Biochemist: The target is a hemerythrin-like metal-binding protein from Candidatus Sulfopaludibacter sp. SbA4, with this sequence: MITETEKHVIFPWRDAYSVGMPEIDNQHKGLIRLINELQSAMMEGNGKNVLAGIMDDLVRYTESHFAFEEAMMRKRGYSQLAAHSAEHKRLTGQVCELRDKFRGGKVTISMEVMKFLKDWLADHILNRDQAYAKELNGR

The starting nanobody, numbered sequentially along its chain, is: EVQLVESGGGLVQAGGSLRLSCVASGIEASYASRAWYRQPPGNERDWVATIKYYKRKYADSVKGRFTVSRDNAKNTLYLQMNSLEPEDTATYYCWDGINEIWGQGTLVTVSS

The predicted pose of the binder on its target:
């Protein structure tokens, strides 16, 4: 097995991101890795088609992850599911718009975009996802 | 759930060819990094090939004989193995670097 030394990344995992649910934590780590991959590809000088492909992966992963979270919240009766789902729709709209603007040449992938993506995910995990963790894990 | 399923392994004579497939299902990030590894009987799992975006890299032992590719529309990673040697006998595993998961493996046996 080839082992790589861990690289400097814009978005390292923090223990504070855990919601105490291993499958969801793994998906959050997957999203984080996709964001770091976008930065790495940009720093390596990859062209528009490579960056667009990673953006497509990020959008698809986001949609699947939010659907998984909502199914879990519904199954376990989370009291604020409707508000959380509305937040998911807003966040999905933001990342989809970014992907579309990038493909249309209206925006480039920059450090400002990378900071936006980090905050976009981290703020949701730390605020909205911690709320369902507190309610559901305390039962 | 994310799942990787390999297929295409079997018994082949030295000098022959096989094509392995790895189908991904569940939460999908197929454009990013995917890899093949192999584990010879009684040995450690060794890296074989990686595909990342458009870049392909190979272990020295398989360069010129093996080709990694993918079809993102089918969520499938391929390993074309030509000029097989008995030393290529191993269980071959697919790896997804985004989810950090392995498939169950497919056995390739190369007889002399």
């Amino acid at each position: 097995m080839i082992t790589e030394t861990e690289k400097h990344v814009i978005f390292p995992w923090r223990d504070a991101y855990s919601v105490g649910m291993p499958e969801i934590d793994n998906q959050h780590k997957g999203l984080i890795r996709l964001i770091n991959e976008l930065q790495s590809a940009m720093m390596e000088g990859n062209g528009k088609n490579v960056l667009a492909g990673i953006m497509d992966d990020l959008v698809r992963y986001t949609e699947s992850h939010f659907a998984f979270e909502e199914a879990m919240m519904r199954k376990r009766g989370y009291s604020q599911l409707a508000a959380h789902s509305a937040e998911h729709k807003r966040l999905t709209g933001q990342v989809c718009e970014l992907r579309d603007k990038f493909r249309g040449g209206k925006v480039t992938i920059s450090m400002e975009v990378m900071k936006f993506l980090k905050d976009w995910l981290a703020d949701h995990i730390l605020n909205r996802d911690q709320a369902y963790a507190k309610e559901l894990n305390g039962r | 759930e994310v799942q990787l399923v390999e297929s295409g392994g079997g018994l082949v004579q030295a000098g022959g060819s096989l094509r392995l497939s790895c189908v991904a299902s569940g939460i999908e990030a197929s454009y990013a990094s995917r890899a093949w590894y192999r584990q010879p009987p009684g040995n450690e799992r060794d890296w074989v090939a990686t595909i990342k975006y458009y870049k392909r890299k190979y272990a020295d032992s398989v360069k010129g004989r093996f080709t990694v590719s993918r079809d993102n529309a089918k969520n499938t990673l391929y390993l074309q193995m030509n000029s097989l040697e008995p030393e290529d006998t191993a269980t071959y595993y697919c790896w997804d670097g985004i989810n950090e998961i392995w498939g169950q493996g497919t056995l390739v046996t190369v007889s002399s």

Structural biologist: Every structure and outcome here is computed, and none has experimental confirmation.

Biochemist: Is the nanobody with Y31R in CDR1 and I98L in CDR3 predicted to bind more tightly than the starting design?

Structural biologist: No, less tightly. Arginine keeps the backbone hydrogen bond to target D57 but loses tyrosine's packing on target G53. Leucine still lies against target G30, L34 and Y61, but no longer packs on R33. The pose also shifts, so neither edit can be blamed alone. The starting design remains the current lead.

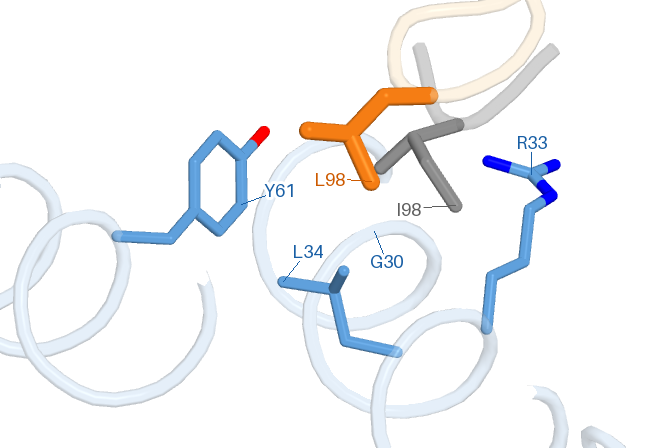
Binder edit I98L beside target G30, R33, L34 and Y61, with the old side chain gray, the new one orange and target residues blue. In every panel, a dashed line is a polar contact in that particular model; the discussion ignores those that don't recur across predictions.

Biochemist: Can I order Y31F with Y53F, in CDR2, without worrying about losing binding?

Structural biologist: No, predicted binding drops sharply. Each edit removes a hydroxyl, and the one on binder Y53 probably supplies its hydrogen bond to target E37. The variant has no reliable pose, so that explanation is tentative.

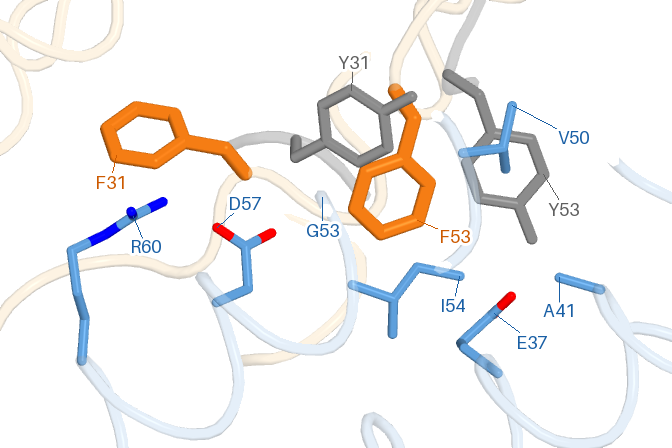
Binder edits Y53F and Y31F with target E37, V50, G53, I54 and D57.

Biochemist: Would Y53P alone disrupt binding?

Structural biologist: Yes, the model has it weakened. Tyrosine bonds to target E37 and packs against V50 and I54, whereas proline loses the bond and only grazes that hydrophobic pair. It seems too short for either job.

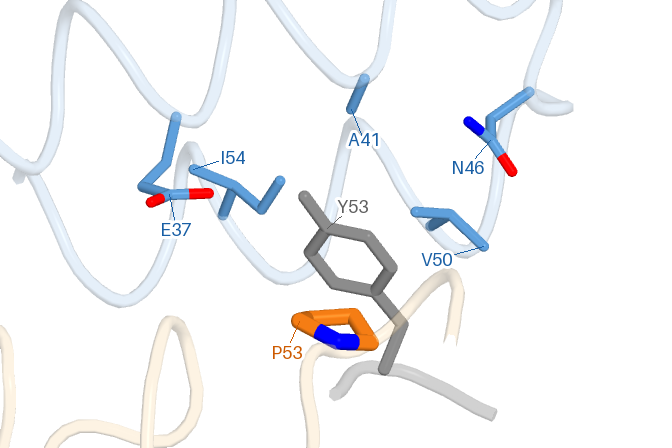
Binder edit Y53P with target E37, V50 and I54.

Biochemist: After E28T in CDR1, does the nanobody bind more or less avidly?

Structural biologist: More avidly, by prediction, and this becomes the current lead. Glutamate only brushes target D57, R60 and Y61, and threonine only Y61, so contacts explain little. Removing a negative charge near target D57 may help.

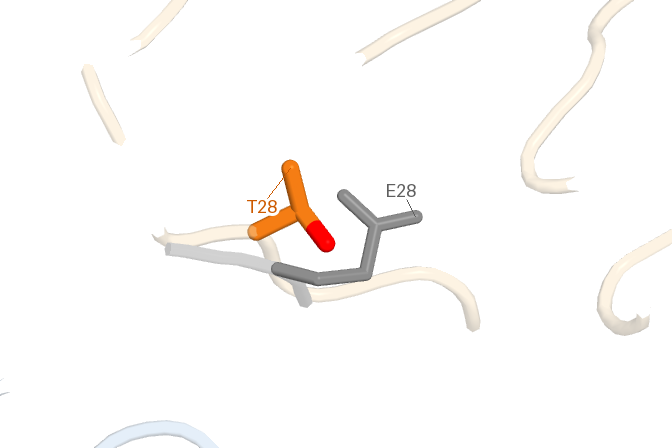
Binder edit E28T, with no target residue close enough to draw.

Biochemist: Is binding enhanced by Y54F, in CDR2, together with I98K?

Structural biologist: No, it is predicted to be greatly diminished, and no trustworthy pose emerges. In the current lead, binder Y54 rests on target V50, while I98 sits among target G30, R33, L34 and Y61. A charge in that largely hydrophobic site is suspect, but this trial cannot separate the edits.

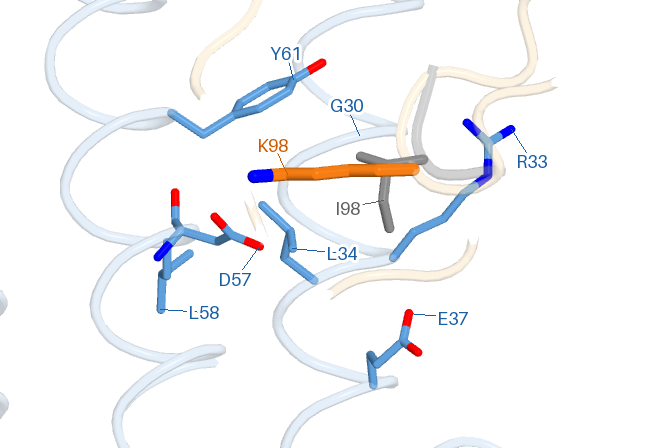
Binder edit I98K, laid onto the earlier design's pose, with target G30, R33, L34 and Y61.

Biochemist: Does the Y53H variant bind more tightly than the current lead?

Structural biologist: No, less tightly in the model. Histidine keeps the hydrogen bond to target E37 and the packing on E37, V50 and I54, but loses A41. The bond alone seems insufficient, and tyrosine's larger ring may fill the site better.

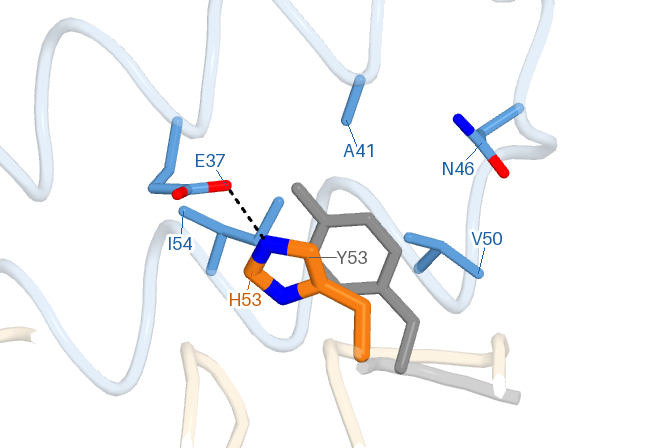
Binder edit Y53H with target E37, A41, V50 and I54.

Biochemist: Can I safely order I98K by itself?

Structural biologist: No, expect a large loss of binding, again without a dependable pose. This edit alone is therefore enough. Lysine would put a positive charge against target L34 and Y61 and beside positive R33, which plausibly spoils the site isoleucine fills.

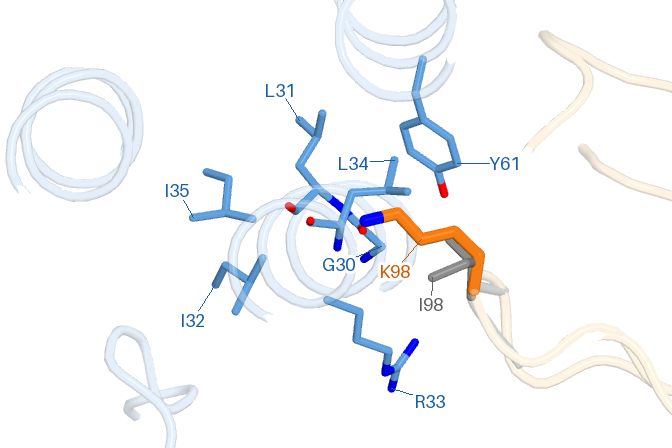
Binder edit I98K, laid onto the earlier design's pose, with target G30, R33, L34 and Y61.

Biochemist: Would Y53F with N99L, in CDR3, disrupt binding?

Structural biologist: Yes, severely, according to the prediction. Phenylalanine still covers target A41, V50 and I54 but cannot hydrogen-bond to E37. Leucine gives up asparagine's hydrogen bond to target Y61 and makes only glancing contacts. Binder A32 also loses its backbone bond to target D57. The missing polar contacts may share the blame.

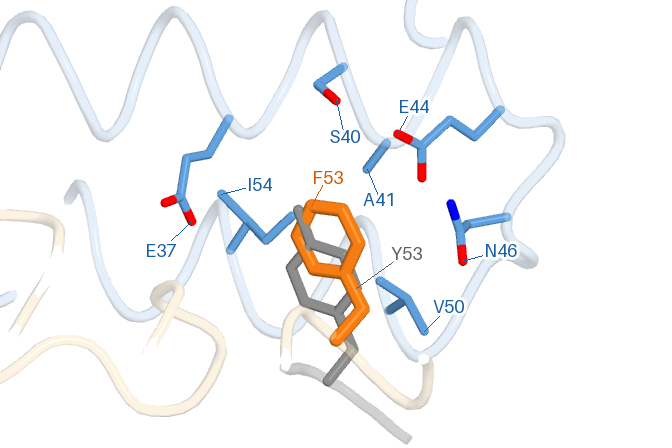
Binder edit Y53F with target E37, A41, V50 and I54.

Biochemist: After A32T and S33T in CDR1, plus N99R, is binding more or less avid?

Structural biologist: More avid, the model suggests, and all three edits join the current lead. Binder T32 trades a backbone bond to target D57 for packing on E37 and I54. Where serine hardly reaches target E37, binder T33 hydrogen-bonds to it through backbone and side chain. Binder R99 lies against target Y61, replacing a hydrogen bond.

The pose shifts too. Binder I27 loses its packing, T28 bonds to target R60, and binder Y53 now bonds to the backbone of target A41. Threonine's mix of hydroxyl and methyl looks suited to this partly polar surface, but no single edit earns the credit.

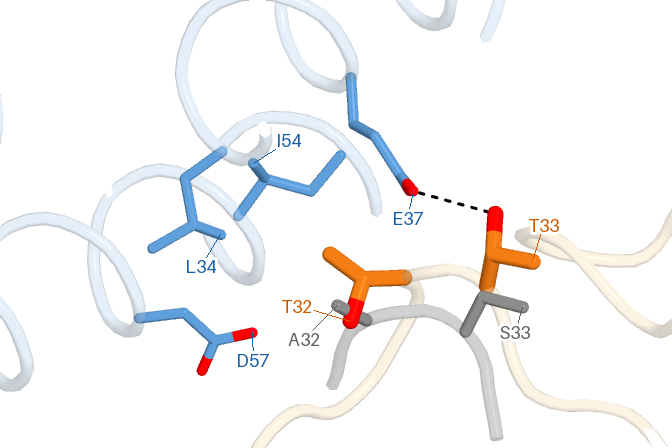
Binder edits A32T and S33T with target L34, E37, I54 and D57.

Biochemist: Is binding enhanced by A29L in CDR1, Y53H, and G97Y in CDR3?

Structural biologist: No, predicted binding is essentially unaltered, so the current lead stays. Binder L29 makes no lasting contact, where alanine skims target D57. Histidine swaps the bond to target A41's backbone for bonds to E44 and N46. Binder Y97 bonds to target E6 and packs on E6, R33 and E37, where glycine scarcely reaches R33. Gains and losses may be cancelling.

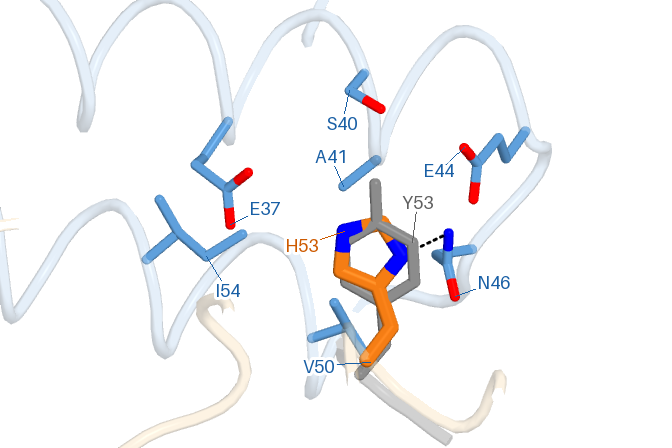
Binder edit Y53H with target S40, A41, E44, N46 and V50.

Biochemist: Does Y54I bind more tightly than the current lead?

Structural biologist: No, it is modelled as binding far less tightly. Tyrosine lies against target V50, which isoleucine only grazes. Binder T32 also loses target I54, and binder Y53 loses N46. Hydrophobicity alone seems inadequate here, and the ring may support the neighbouring contacts.

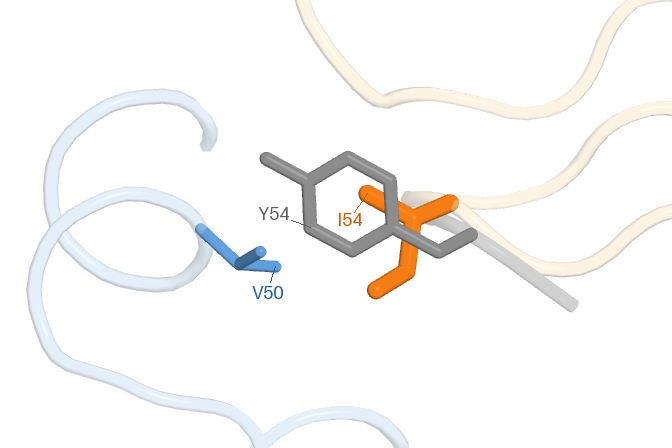
Binder edit Y54I with target V50.

Biochemist: Can I order S30G, in CDR1, with Y53H and keep my binding?

Structural biologist: No, binding is expected to drop. Glycine loses serine's faint contact with target D57. Histidine keeps the packing on target A41, N46 and V50 but exchanges the bond to A41's backbone for one to E44. That may be a poor trade, though glycine could also loosen the loop.

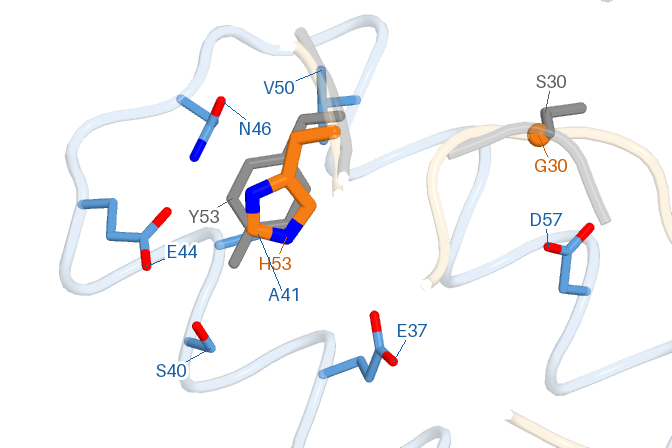
Binder edits Y53H and S30G with target A41, E44, N46, V50 and D57.

Biochemist: Would A29H, Y31T and Y53M together disrupt binding?

Structural biologist: Yes, heavily in the prediction, which finds no convincing pose. Binder A29 is peripheral, but Y31 covers target V50 and G53, and Y53 covers A41, N46 and V50. Removing both rings could strip much of that patch, though the edits cannot be disentangled.

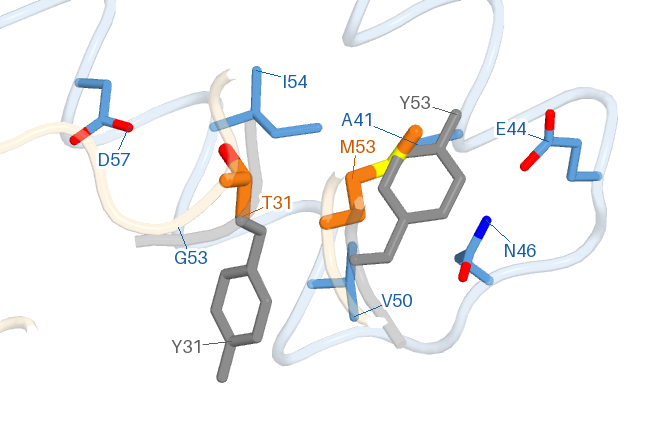
Binder edits Y53M and Y31T with target A41, N46, V50 and G53.

Biochemist: After Y53G and K55R, both in CDR2, is binding more or less avid?

Structural biologist: Less avid, as computed. Arginine preserves lysine's salt bridge to target E44, while glycine gives up all of tyrosine's steady contacts. The missing ring is the likelier cause, and a new salt bridge from binder R99 to target D57 does not make up the difference.

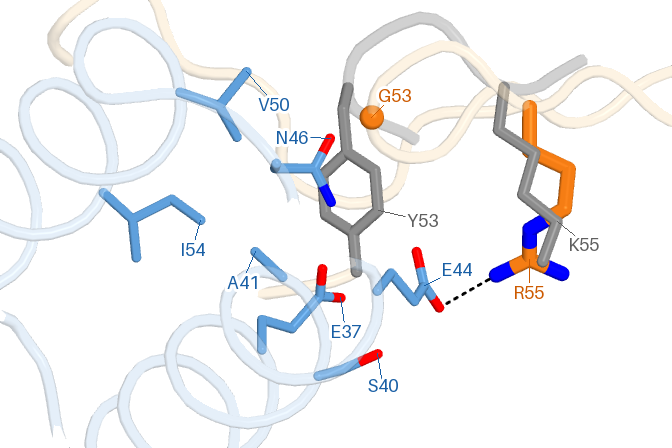
Binder edits Y53G and K55R with target A41, E44, N46 and V50.

Biochemist: Is binding enhanced by T28D, Y31W and the CDR2 edit K57R?

Structural biologist: No, it is predicted to fall steeply, with no reliable pose. In the current lead, binder T28 bonds to target R60, Y31 rests on target V50 and G53, and binder K57 pairs with target E4. Tryptophan may be too bulky, or aspartate unwelcome near target D57, but both are guesses.

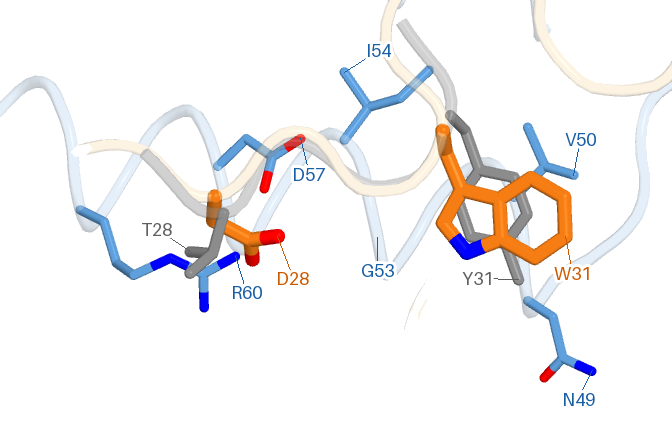
Binder edits Y31W and T28D, laid onto the earlier design's pose, with target V50, G53, D57 and R60.

Biochemist: Does S30I with T33A bind more tightly than the current lead?

Structural biologist: No, far less tightly in the model. Binder I30 gains a backbone bond to target D57, but A33 loses threonine's hydrogen bonds to target E37. The pose shifts, costing binder T32 its packing on target I54 and binder Y53 its bond to A41. This suggests T33 is an anchor, although its edit is not isolated.

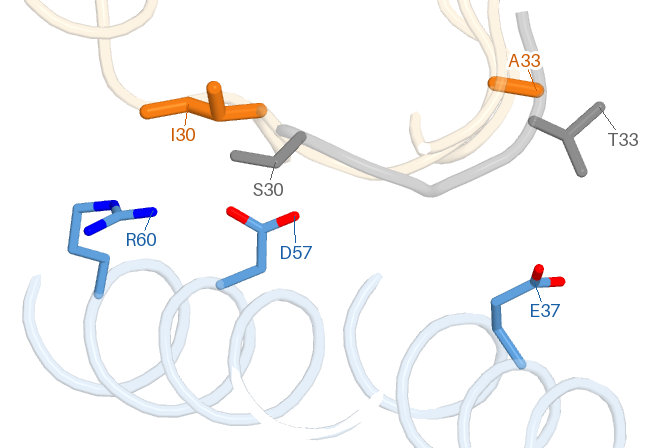
Binder edits S30I and T33A with target E37, D57 and R60.

Biochemist: Can I order A29L with G97Y without risking binding?

Structural biologist: Yes, predicted binding improves, and both are kept. Leucine, like alanine, only brushes target D57. Binder Y97 spreads over target E6, R33 and E37, and binder K52 gains a salt bridge to E37, although T28 loses its bond to target R60. The added ring probably drives the gain. The same pair with Y53H merely breaks even, so histidine evidently cancels the benefit.

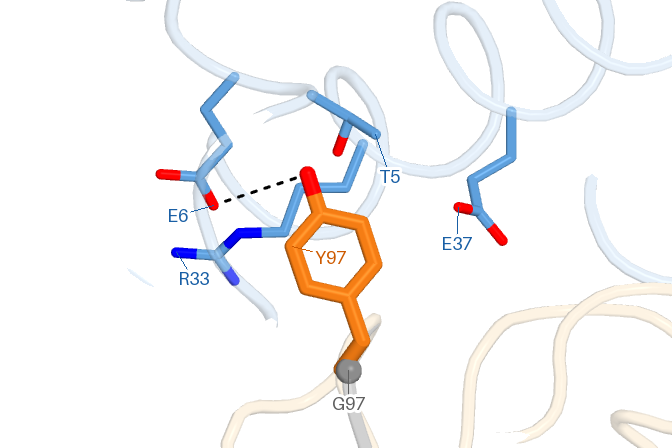
Binder edit G97Y with target T5, E6, R33 and E37.

Biochemist: Which design is best overall?

Structural biologist: That last one, carrying E28T, A29L, A32T, S33T, G97Y and N99R. It is predicted to bind far better than the start, with a confidently modelled interface. Its sequence is: EVQLVESGGGLVQAGGSLRLSCVASGITLSYTTRAWYRQPPGNERDWVATIKYYKRKYADSVKGRFTVSRDNAKNTLYLQMNSLEPEDTATYYCWDYIREIWGQGTLVTVSS

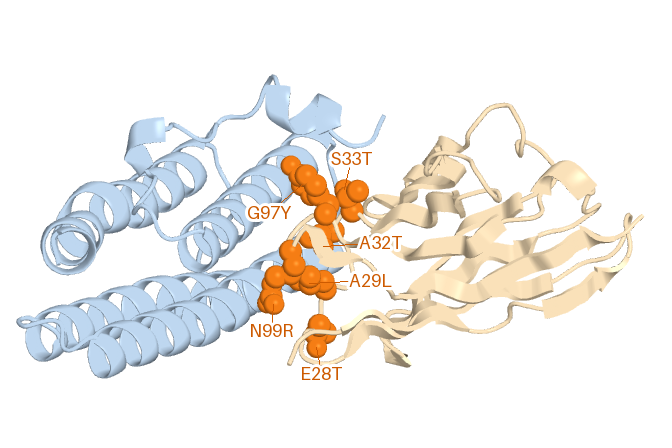
The final complex, with the target pale blue, the binder pale orange and side chains that differ from the start as orange spheres.

Biochemist: What does this target want from a binder?

Structural biologist: The predictions favor tyrosines at binder positions 31, 53 and 54, covering the target's helical patch around V50, with Y53 also bonding to target A41's backbone. They favor threonines at binder 32 and 33 against target E37, and positive side chains at binder 52 and 55 facing target E37 and E44. In CDR3, they favor isoleucine at 98 against target L34 and Y61, flanked by Y97 and R99, with E100 pairing with target R33.

They disfavor lysine at binder 98, isoleucine at 54, histidine or proline at 53, and glutamate at 28. Removing the hydroxyl at 33 or 53, or replacing Y31, also looks risky, though that evidence comes only from combined edits.